Q: The target is an IS200 family transposase from Marinobacter, possibly a single domain of it.

Target sequence: MPRTQRFCPAGIPQHIVQRGNNRQVIFRGNSDQAFYTNLMKNYAEEHRVSLHAWVLMDNHVHFLATPETDKSISLFMQAIGRRYVRYFNRRYDRTGSLWEGRFPLCQPSCPVGGFA

Starting antibody Fv, with each chain numbered sequentially: VH: EVQLQESGPSLVKPSQTLSLTCSVTGDSITDNLWSWIRKFPGNKLEYMGYIIDDEFTAYHPSLKSRISITRDTSKNQHYLQLSSVTTEDTATYYCANNFPHYWGEGTLVTVSA VL: DIVLTQSPATLSVTPGDSVSLSCRASQSVGSNLHWYQQKSHESPRLLIKYVSKLDSGIPSRFSGSGSGTDFTLSINSVETEDFGMYFCQQDSTPHFTFGGGTKLEIK

This is the structural model for those sequences.
Amino acid sequence: MPRTQRFCPAGIPQHIVQRGNNRQVIFRGNSDQAFYTNLMKNYAEEHRVSLHAWVLMDNHVHFLATPETDKSISLFMQAIGRRYVRYFNRRYDRTGSLWEGRFPLCQPSCPVGGFA
Amino acid sequence: EVQLQESGPSLVKPSQTLSLTCSVTGDSITDNLWSWIRKFPGNKLEYMGYIIDDEFTAYHPSLKSRISITRDTSKNQHYLQLSSVTTEDTATYYCANNFPHYWGEGTLVTVSA
Amino acid sequence: DIVLTQSPATLSVTPGDSVSLSCRASQSVGSNLHWYQQKSHESPRLLIKYVSKLDSGIPSRFSGSGSGTDFTLSINSVETEDFGMYFCQQDSTPHFTFGGGTKLEIK
């Protein structure tokens, strides 16, 4: 994985993917997705992220989002990831990490035809 | 070792608000699912709703206009309020958590004129 | 809403019999299905969590199986202390729901 994929410039729409480690399930039911969606709403507002679209899959999520600042997406993904891990671990009697990698992946939304 | 204890009135008049407290020992009420469940005469259980934090609750659709579940983390308590009660709200009320899913002893609430 | 249908409504048995109680969901609940026992004058007690995981302190004669929409609670060699109500409950989809219960009674 290239180390430079962490840049999320302000005002540029991004396609963000966040995955469970080892392809593990991160949503075991609709109640987990409902809580995750609530976190998305609250942290997007707090960290200045405009969410345009999202898809919640059983072992990963996709966002199309525009950060207001260069750090907005990083702070958003860090906050939601940490809070959701605490919830998921508590609910399902787990310890340890849930997410793949140190940060959620941050990729340009359309690298071949993209948002400028 | 988690223990839950319901407290509140055993008799409530129609149209009043039922208010119950759940006191929790042996675990913190943060980050878990904390629930209110009631058992009607005839052994029917209804999951009334739950709270995870101050900003996230989920309620039974038929109760959504009348129910409020709140918490006070400094007291390690969570609360049920059910407004505009009728005799159909007569039940044994339990508090519970979702994991490891301990139940309180339950408290019978009778709604009667 | 996810409806959980339990059958039979009543099961009359002699101590020592082995029995199975059914819970059928109107749509998939994955593995988010739990079983409770409630004896007369007591609060419900969790028996089995997440389909098949025995809760701490529950005798090994209890077991659970199934997935998706069809679930079974099995009691191998029923004891006199096992008589009472049994409920299944799903916490996959809000609002969470209980089954109507199965009464296990002495023949």
């Amino acid at each position: 994985m290239p180390r430079t994929q962490r840049f999320c410039p302000a005002g540029i729409p991004q396609h963000i993917v966040q995955r469970g480690n080892n392809r593990q399930v991160i949503f075991r039911g609709n109640s987990d997705q409902a809580f995750y969606t609530n976190l998305m709403k609250n942290y997007a507002e707090e960290h200045r992220v405009s969410l345009h679209a999202w898809v919640l899959m059983d072992n990963h999520v996709h966002f199309l989002a525009t950060p207001e600042t260069d750090k907005s997406i990083s702070l958003f993904m860090q906050a939601i990831g940490r809070r959701y891990v605490r919830y998921f671990n508590r609910r399902y009697d787990r310890t340890g990490s849930l997410w793949e990698g140190r940060f959620p992946l941050c990729q340009p939304s359309c690298p071949v035809g993209g948002f400028a | 070792e988690v223990q839950l204890q319901e407290s509140g009135p055993s008799l409530v008049k129609p149209s009043q608000t039922l208010s119950l407290t759940c006191s929790v020992t042996g675990d913190s009420i943060t980050d878990n699912l904390w629930s209110w469940i009631r058992k009607f005469p005839g052994n029917k259980l209804e999951y009334m709703g739950y709270i995870i934090d101050d900003e996230f609750t989920a309620y039974h659709p038929s109760l959504k206009s009348r129910i409020s579940i709140t918490r006070d983390t400094s007291k390690n308590q969570h609360y049920l309020q059910l407004s505009s009660v009728t005799t159909e709200d007569t039940a044994t009320y339990y508090c519970a958590n979702n994991f490891p899913h301990y139940w309180g002893e339950g408290t019978l609430v009778t709604v009667s004129a | 809403d996810i409806v959980l249908t339990q059958s039979p409504a009543t099961l009359s048995v002699t101590p020592g019999d082995s029995v199975s109680l059914s819970c059928r969901a109107s749509q998939s609940v994955g593995s988010n299905l739990h079983w409770y026992q409630q004896k007369s004058h007591e609060s419900p007690r969790l028996l089995i969590k997440y389909v098949s995981k025995l809760d701490s302190g529950i005798p090994s004669r209890f077991s659970g199986s199934g997935s998706g929409t069809d679930f079974t609670l099995s009691i191998n060699s029923v004891e006199t202390e096992d008589f009472g109500m049994y409920f299944c409950q799903q916490d996959s989809t809000p609002h969470f729901t209980f089954g109507g219960g199965t009464k296990l009674e002495i023949k």

A: The structures, and every verdict on whether an edit helps, harms or preserves binding, are computed rather than measured.

Q: Does the first candidate, heavy D31R with heavy N98Q, disrupt association with the target?

A: Yes, association is predicted to weaken. Heavy Asp31, in CDR-H1, forms salt bridges with target Arg83 and Arg86. Arginine gives these up and lies against target Arg90, gaining a backbone hydrogen bond but bringing like charges together. In CDR-H3, heavy Asn98 only grazes target Arg91, while glutamine hydrogen-bonds to the target's Arg90 backbone. Charge reversal beside an arginine-rich helix is the likelier cost, though the edits are not separated here.

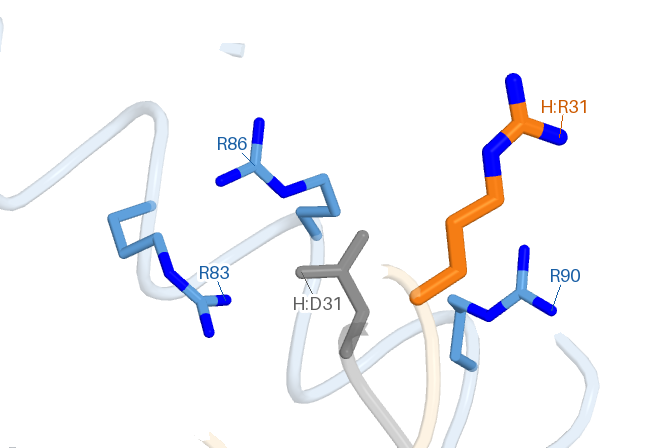
Heavy D31R is shown with target Arg83, Arg86 and Arg90, with the old side chain gray, the new one orange and target residues blue. Throughout, dashed lines are the polar contacts of just the one model drawn; the description keeps to bonds found in a majority of the models.

Q: Is the candidate with heavy D27Q and light N32Y a stronger binder than the baseline, or a weaker one?

A: A far weaker one, by prediction. In the baseline, heavy Asp27 in CDR-H1 makes a salt bridge with target Arg90, and light Asn32 in CDR-L1 hydrogen-bonds to target Tyr92. The edited antibody cannot be placed reliably on the target, so its new contacts are unknown. Lost charge, added bulk or both could be responsible.

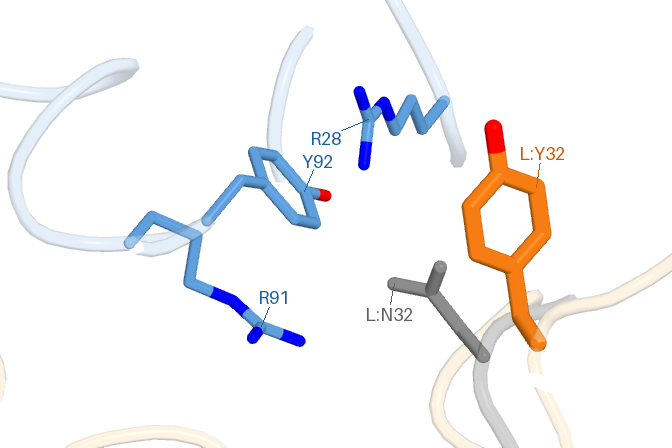
Light N32Y is shown with target Arg28, Arg91 and Tyr92.

Q: Will heavy N32K with heavy I52F let the antibody engage the target more strongly?

A: No, far less strongly in the model. Heavy Asn32 rests against target Arg90, and lysine keeps that contact while putting a positive charge beside it. In CDR-H2, phenylalanine meets target Phe35 and Tyr87 just as heavy Ile52 does. Light Pro94 also loses touch with target Asn30. Repulsion is a plausible cause, but the larger ring may fit poorly too.

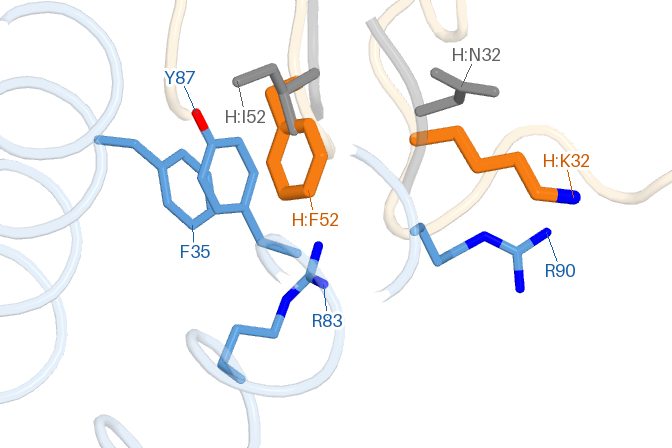
Heavy I52F and heavy N32K are shown with target Phe35, Arg83, Tyr87 and Arg90.

Q: Does heavy D31Y on its own disrupt association?

A: Yes, the predicted association is weaker. Tyrosine lies along target Arg83 and Arg86 and hydrogen-bonds to the latter, but it cannot replace the aspartate's salt bridges. Heavy Phe99 also loses contact with target Arg91. Both replacements at heavy position 31 remove the acid and both candidates suffer, which suggests that the negative charge matters.

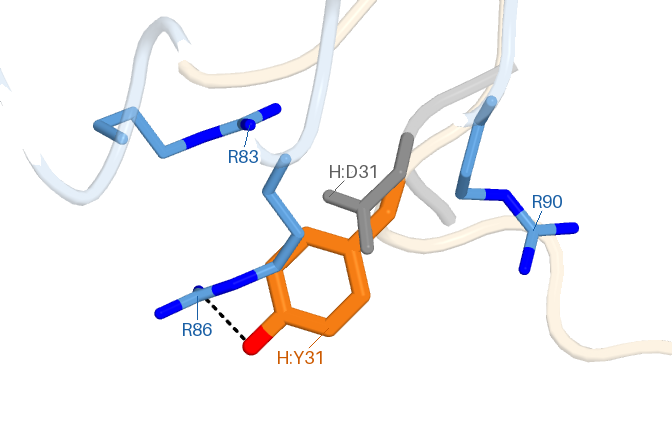
Heavy D31Y is shown with target Arg83, Arg86 and Arg90.

Q: Which describes light S92T better, a stronger binder or a weaker one?

A: Neither; it is predicted to bind equivalently. Light Ser92, in CDR-L3, holds target Asn30 and Ser31 through backbone hydrogen bonds, which threonine preserves. Elsewhere, heavy Asn98 gains a hydrogen bond to the target's Arg91 backbone as heavy Phe99 loses contact with that residue. A main-chain interaction can plausibly tolerate such a small side-chain change. The baseline remains the starting design.

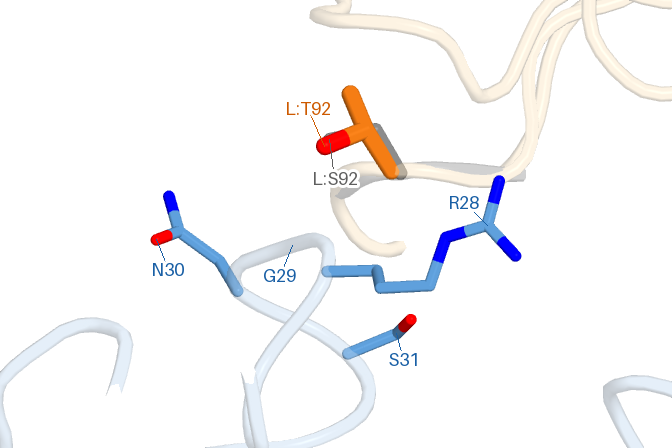
Light S92T is shown with target Arg28, Gly29, Asn30 and Ser31.

Q: Will heavy E55R make the antibody engage more strongly?

A: Yes, it is expected to bind more strongly. Heavy Glu55, in CDR-H2, only brushes target Asn38 and Asn42. Arginine lies against Asn42 and adds a backbone hydrogen bond with Asn38. This stretch of target helix also carries Glu45 and Glu46, so a long positive side chain probably suits it better than an acid. The edit joins the baseline.

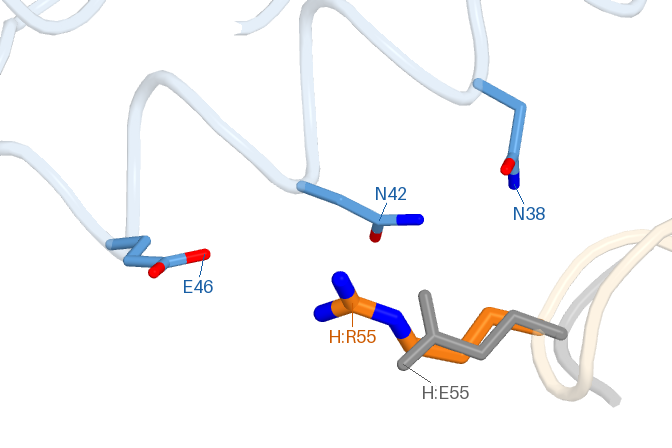
Heavy E55R is shown with target Asn38, Asn42 and Glu46.

Q: Does light G30R disrupt association?

A: No, predicted association is essentially unaffected. Light Gly30, in CDR-L1, has no lasting contact with the target. Arginine reaches the target's loops, hydrogen-bonding to the Phe27 backbone, resting against Arg28 and forming a salt bridge with Asp58. These contacts bring no clear gain, perhaps because ordering a flexible side chain offsets them. The edit is not kept.

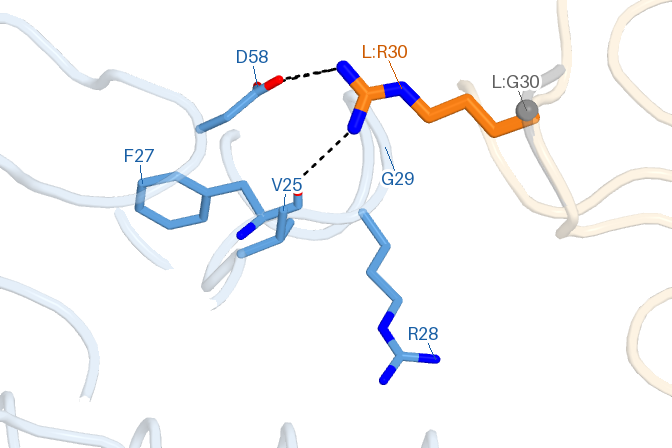
Light G30R is shown with target Val25, Phe27, Arg28, Gly29 and Asp58.

Q: Is the candidate with heavy I52E and heavy F56Y stronger than the baseline, or weaker?

A: Far weaker, according to the prediction. Heavy Ile52 and Phe56 together cover target Ala34, Phe35, Asn38 and Tyr87. Glutamate still touches Phe35 and hydrogen-bonds to Asn38 but leaves Tyr87, while tyrosine retains only Asn38. Heavy Arg55 loses its hold on target Asn38 and Asn42 as well. Adding polar groups to a largely hydrophobic patch seems costly, though neither edit can be singled out.

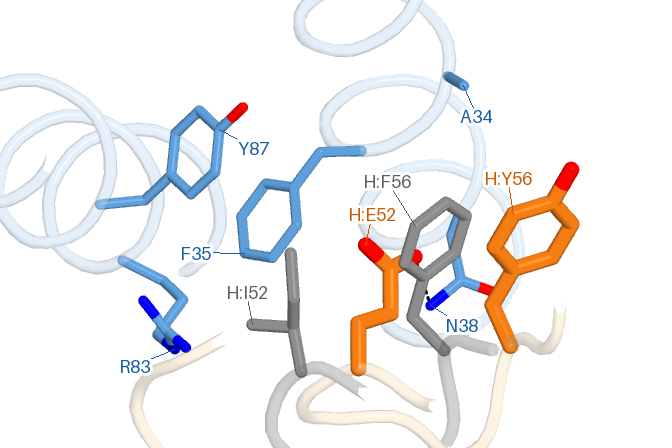
Heavy I52E and heavy F56Y are shown with target Ala34, Phe35, Asn38, Arg83 and Tyr87.

Q: Will heavy F56S alone give stronger engagement?

A: No, modelled engagement is weaker. The phenylalanine in CDR-H2 spans target Ala34, Phe35 and Asn38, whereas serine reaches only Phe35. Heavy Asn98 gains hydrogen bonds and close contact with target Arg91, apparently without compensating. The ring's broad nonpolar surface is probably what the helix needs here.

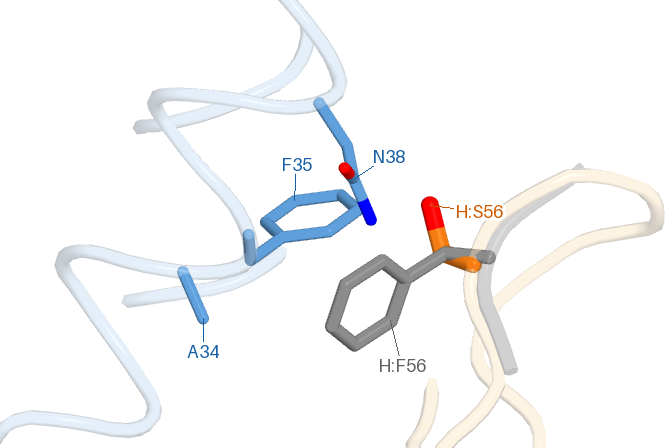
Heavy F56S is shown with target Ala34, Phe35 and Asn38.

Q: Does heavy N98E disrupt association?

A: No, computed association stays about the same. Heavy Asn98 hardly meets target Arg90, while glutamate forms a salt bridge with it, and heavy Asp31 adds a backbone hydrogen bond with target Arg83. The charges match, but Arg90 already pairs with heavy Asp27 in the starting design, so another acid may add little. The baseline is unchanged.

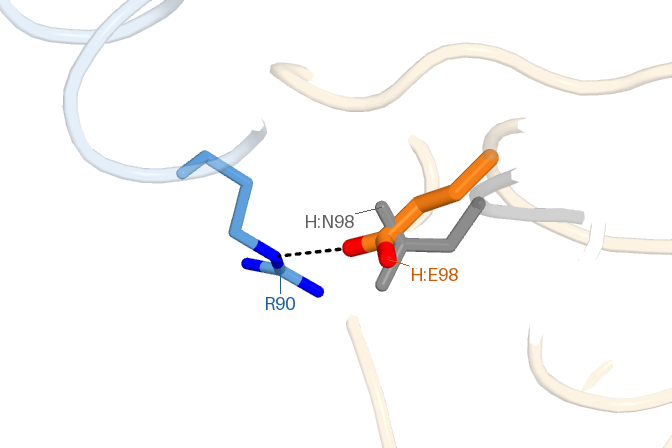
Heavy N98E is shown with target Arg90.

Q: Is light Y50R a stronger binder or a weaker one?

A: Neither; the prediction puts it level with the baseline. Light Tyr50, in CDR-L2, hydrogen-bonds to the target's Arg91 backbone and leans on target Tyr92. Arginine does both and adds a salt bridge with target Asp93, while light Asn32 gains a hydrogen bond to the target's Arg28 backbone. A long side chain that keeps the original contacts appears sufficient, and the extras bring no evident benefit. Tyrosine stays.

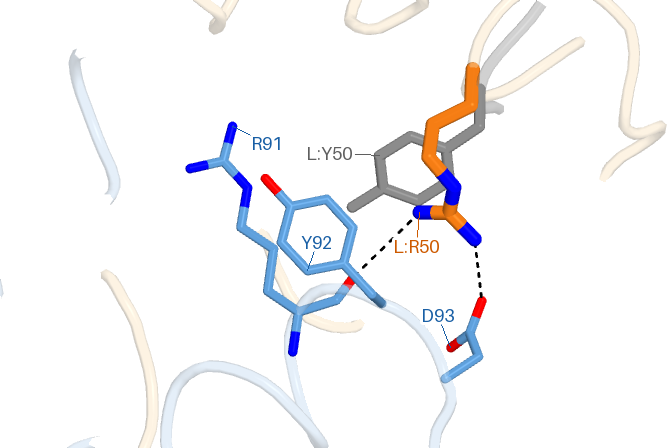
Light Y50R is shown with target Arg91, Tyr92 and Asp93.

Q: Will light G30R together with light S92F let the antibody engage more strongly?

A: Yes, stronger engagement is predicted. Arginine again reaches target Asp58, which glycine cannot. Phenylalanine keeps the main-chain pairing that light Ser92 makes with target Asn30 and Ser31, and lays its ring over target Gly29 and Asn30, although light Thr93 loses its close contact with Asn30. Since G30R alone makes little difference, the ring probably supplies the gain, but it may need the arginine alongside it. Both edits enter the baseline.

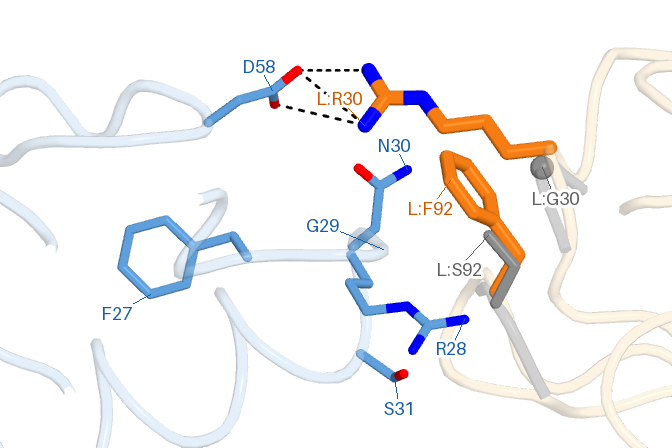
Light S92F and light G30R are shown with target Phe27, Arg28, Gly29, Asn30, Ser31 and Asp58.

Q: Does heavy I52L disrupt association?

A: No, association is modelled as about unchanged. Leucine sits against target Phe35 and Tyr87 as isoleucine does, and heavy Asp53 gains contact with Phe35. These aromatic residues seem to accept either aliphatic side chain of this size. The baseline keeps isoleucine.

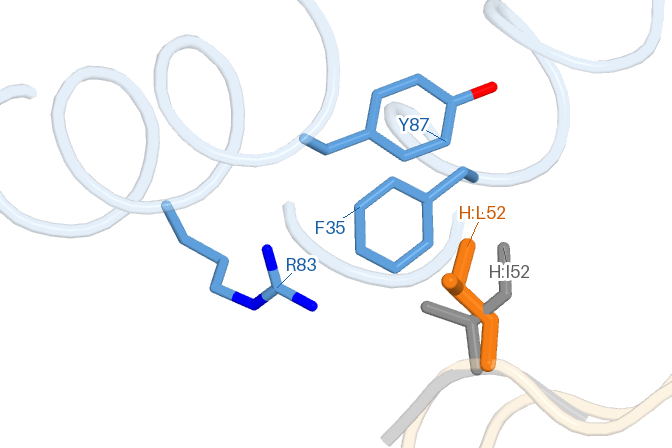
Heavy I52L is shown with target Phe35, Arg83 and Tyr87.

Q: Is light N32Y, now by itself, stronger or weaker than the baseline?

A: Far weaker, in the prediction. In this baseline, light Asn32 only skims target Arg28, Arg91 and Tyr92. Tyrosine lies against Arg28 and hydrogen-bonds to its backbone, but the hold on target Arg91 frays. Light Tyr50 and light Asp91 lose hydrogen bonds to it, and heavy Phe99 loses contact, though heavy Asn98 moves in. The bulky ring probably displaces its neighbours, which might also account for the earlier result with heavy D27Q.

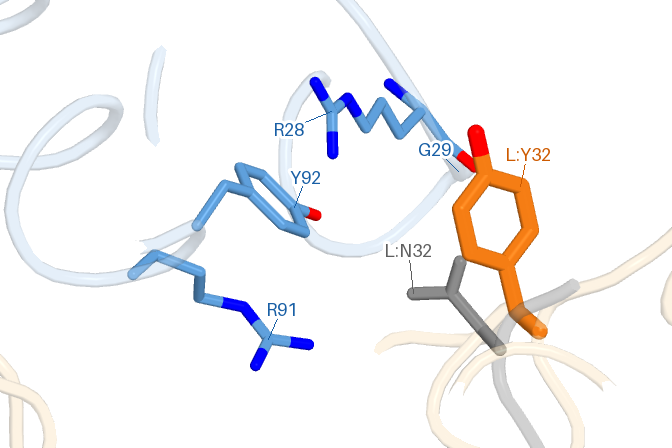
Light N32Y is shown with target Arg28, Gly29, Arg91 and Tyr92.

Q: Will light N32H make the antibody engage more strongly?

A: No, about as strongly, by prediction. Histidine makes fuller contact than asparagine with target Arg28 and Tyr92, and hydrogen-bonds to Tyr92. In exchange, light Arg30 loses its salt bridge with target Asp58, and light Pro94 leaves target Asn30. The contacts around target Arg91 survive, suggesting that this smaller ring fits where tyrosine does not. The edit is not carried forward.

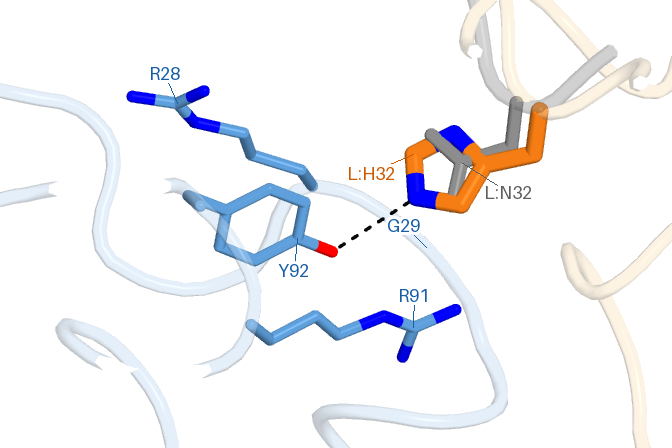
Light N32H is shown with target Arg28, Gly29, Arg91 and Tyr92.

Q: Does heavy F56I with light Y50N disrupt association?

A: Yes, severe disruption is predicted. Isoleucine retains the phenylalanine's contacts with target Ala34, Phe35 and Asn38. Asparagine, however, drops the tyrosine's contacts with target Arg91 and Tyr92 and merely grazes target Arg28. Heavy Arg55 and Phe99 lose contacts too, while heavy Ser28, Thr30 and Leu33 find new ones at target Arg90 or Arg91, hinting at a shifted interface. Shortening light position 50 is the more visible loss, but either edit could contribute.

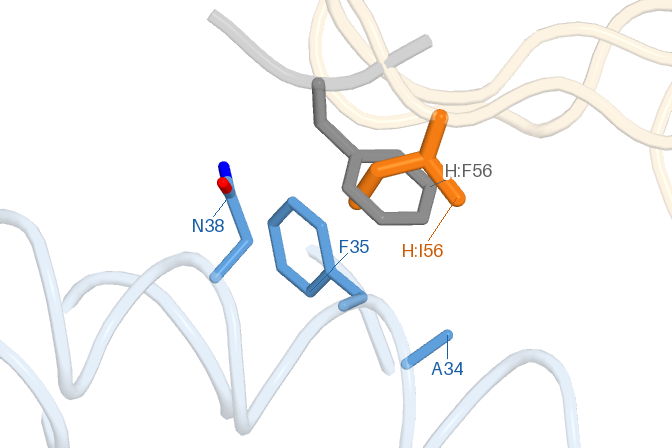
Heavy F56I is shown with target Ala34, Phe35 and Asn38.

Q: Which design comes out best overall?

A: The one carrying heavy E55R, light G30R and light S92F. It is predicted to bind better than the start, with a confidently modelled interface in which heavy Arg55 also forms a salt bridge with target Glu45.

Final sequences: VH: EVQLQESGPSLVKPSQTLSLTCSVTGDSITDNLWSWIRKFPGNKLEYMGYIIDDRFTAYHPSLKSRISITRDTSKNQHYLQLSSVTTEDTATYYCANNFPHYWGEGTLVTVSA VL: DIVLTQSPATLSVTPGDSVSLSCRASQSVRSNLHWYQQKSHESPRLLIKYVSKLDSGIPSRFSGSGSGTDFTLSINSVETEDFGMYFCQQDFTPHFTFGGGTKLEIK

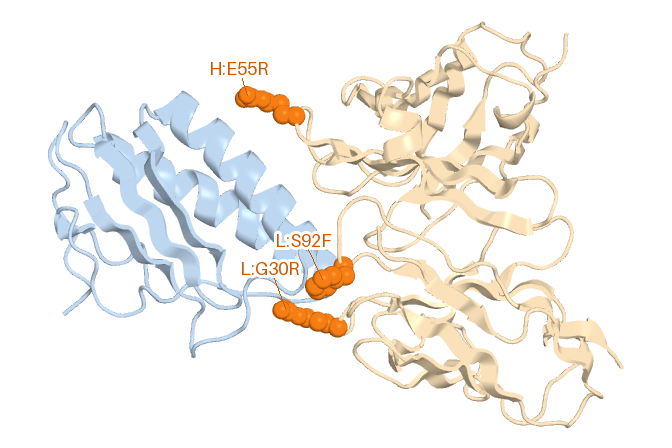
The whole final complex is shown with the target pale blue, the antibody pale orange and the side chains that differ from the start as orange spheres.

Q: What does this target want from a binder?

A: The predictions favor charge matched to each part of the surface. Heavy Asp27, Asp31 and Asp53 face target Arg90, Arg86 and Arg83, and light Asp91 pairs with target Arg91. Arginine suits heavy position 55, near target Asn42 and Glu45.

They also favor hydrophobic cover around target Phe35 and Tyr87, from isoleucine or leucine at heavy 52 and phenylalanine at heavy 56. Light 92 does well with phenylalanine over target Gly29 and Asn30, at least alongside light Arg30. Light 50 appears to need tyrosine or arginine to reach target Arg91 and Tyr92.

They argue against removing the acid at heavy 31, putting positive charge at heavy 31 or 32, making the hydrophobic patch polar, or crowding light 32 with tyrosine. An added salt bridge alone does not reliably improve predicted binding.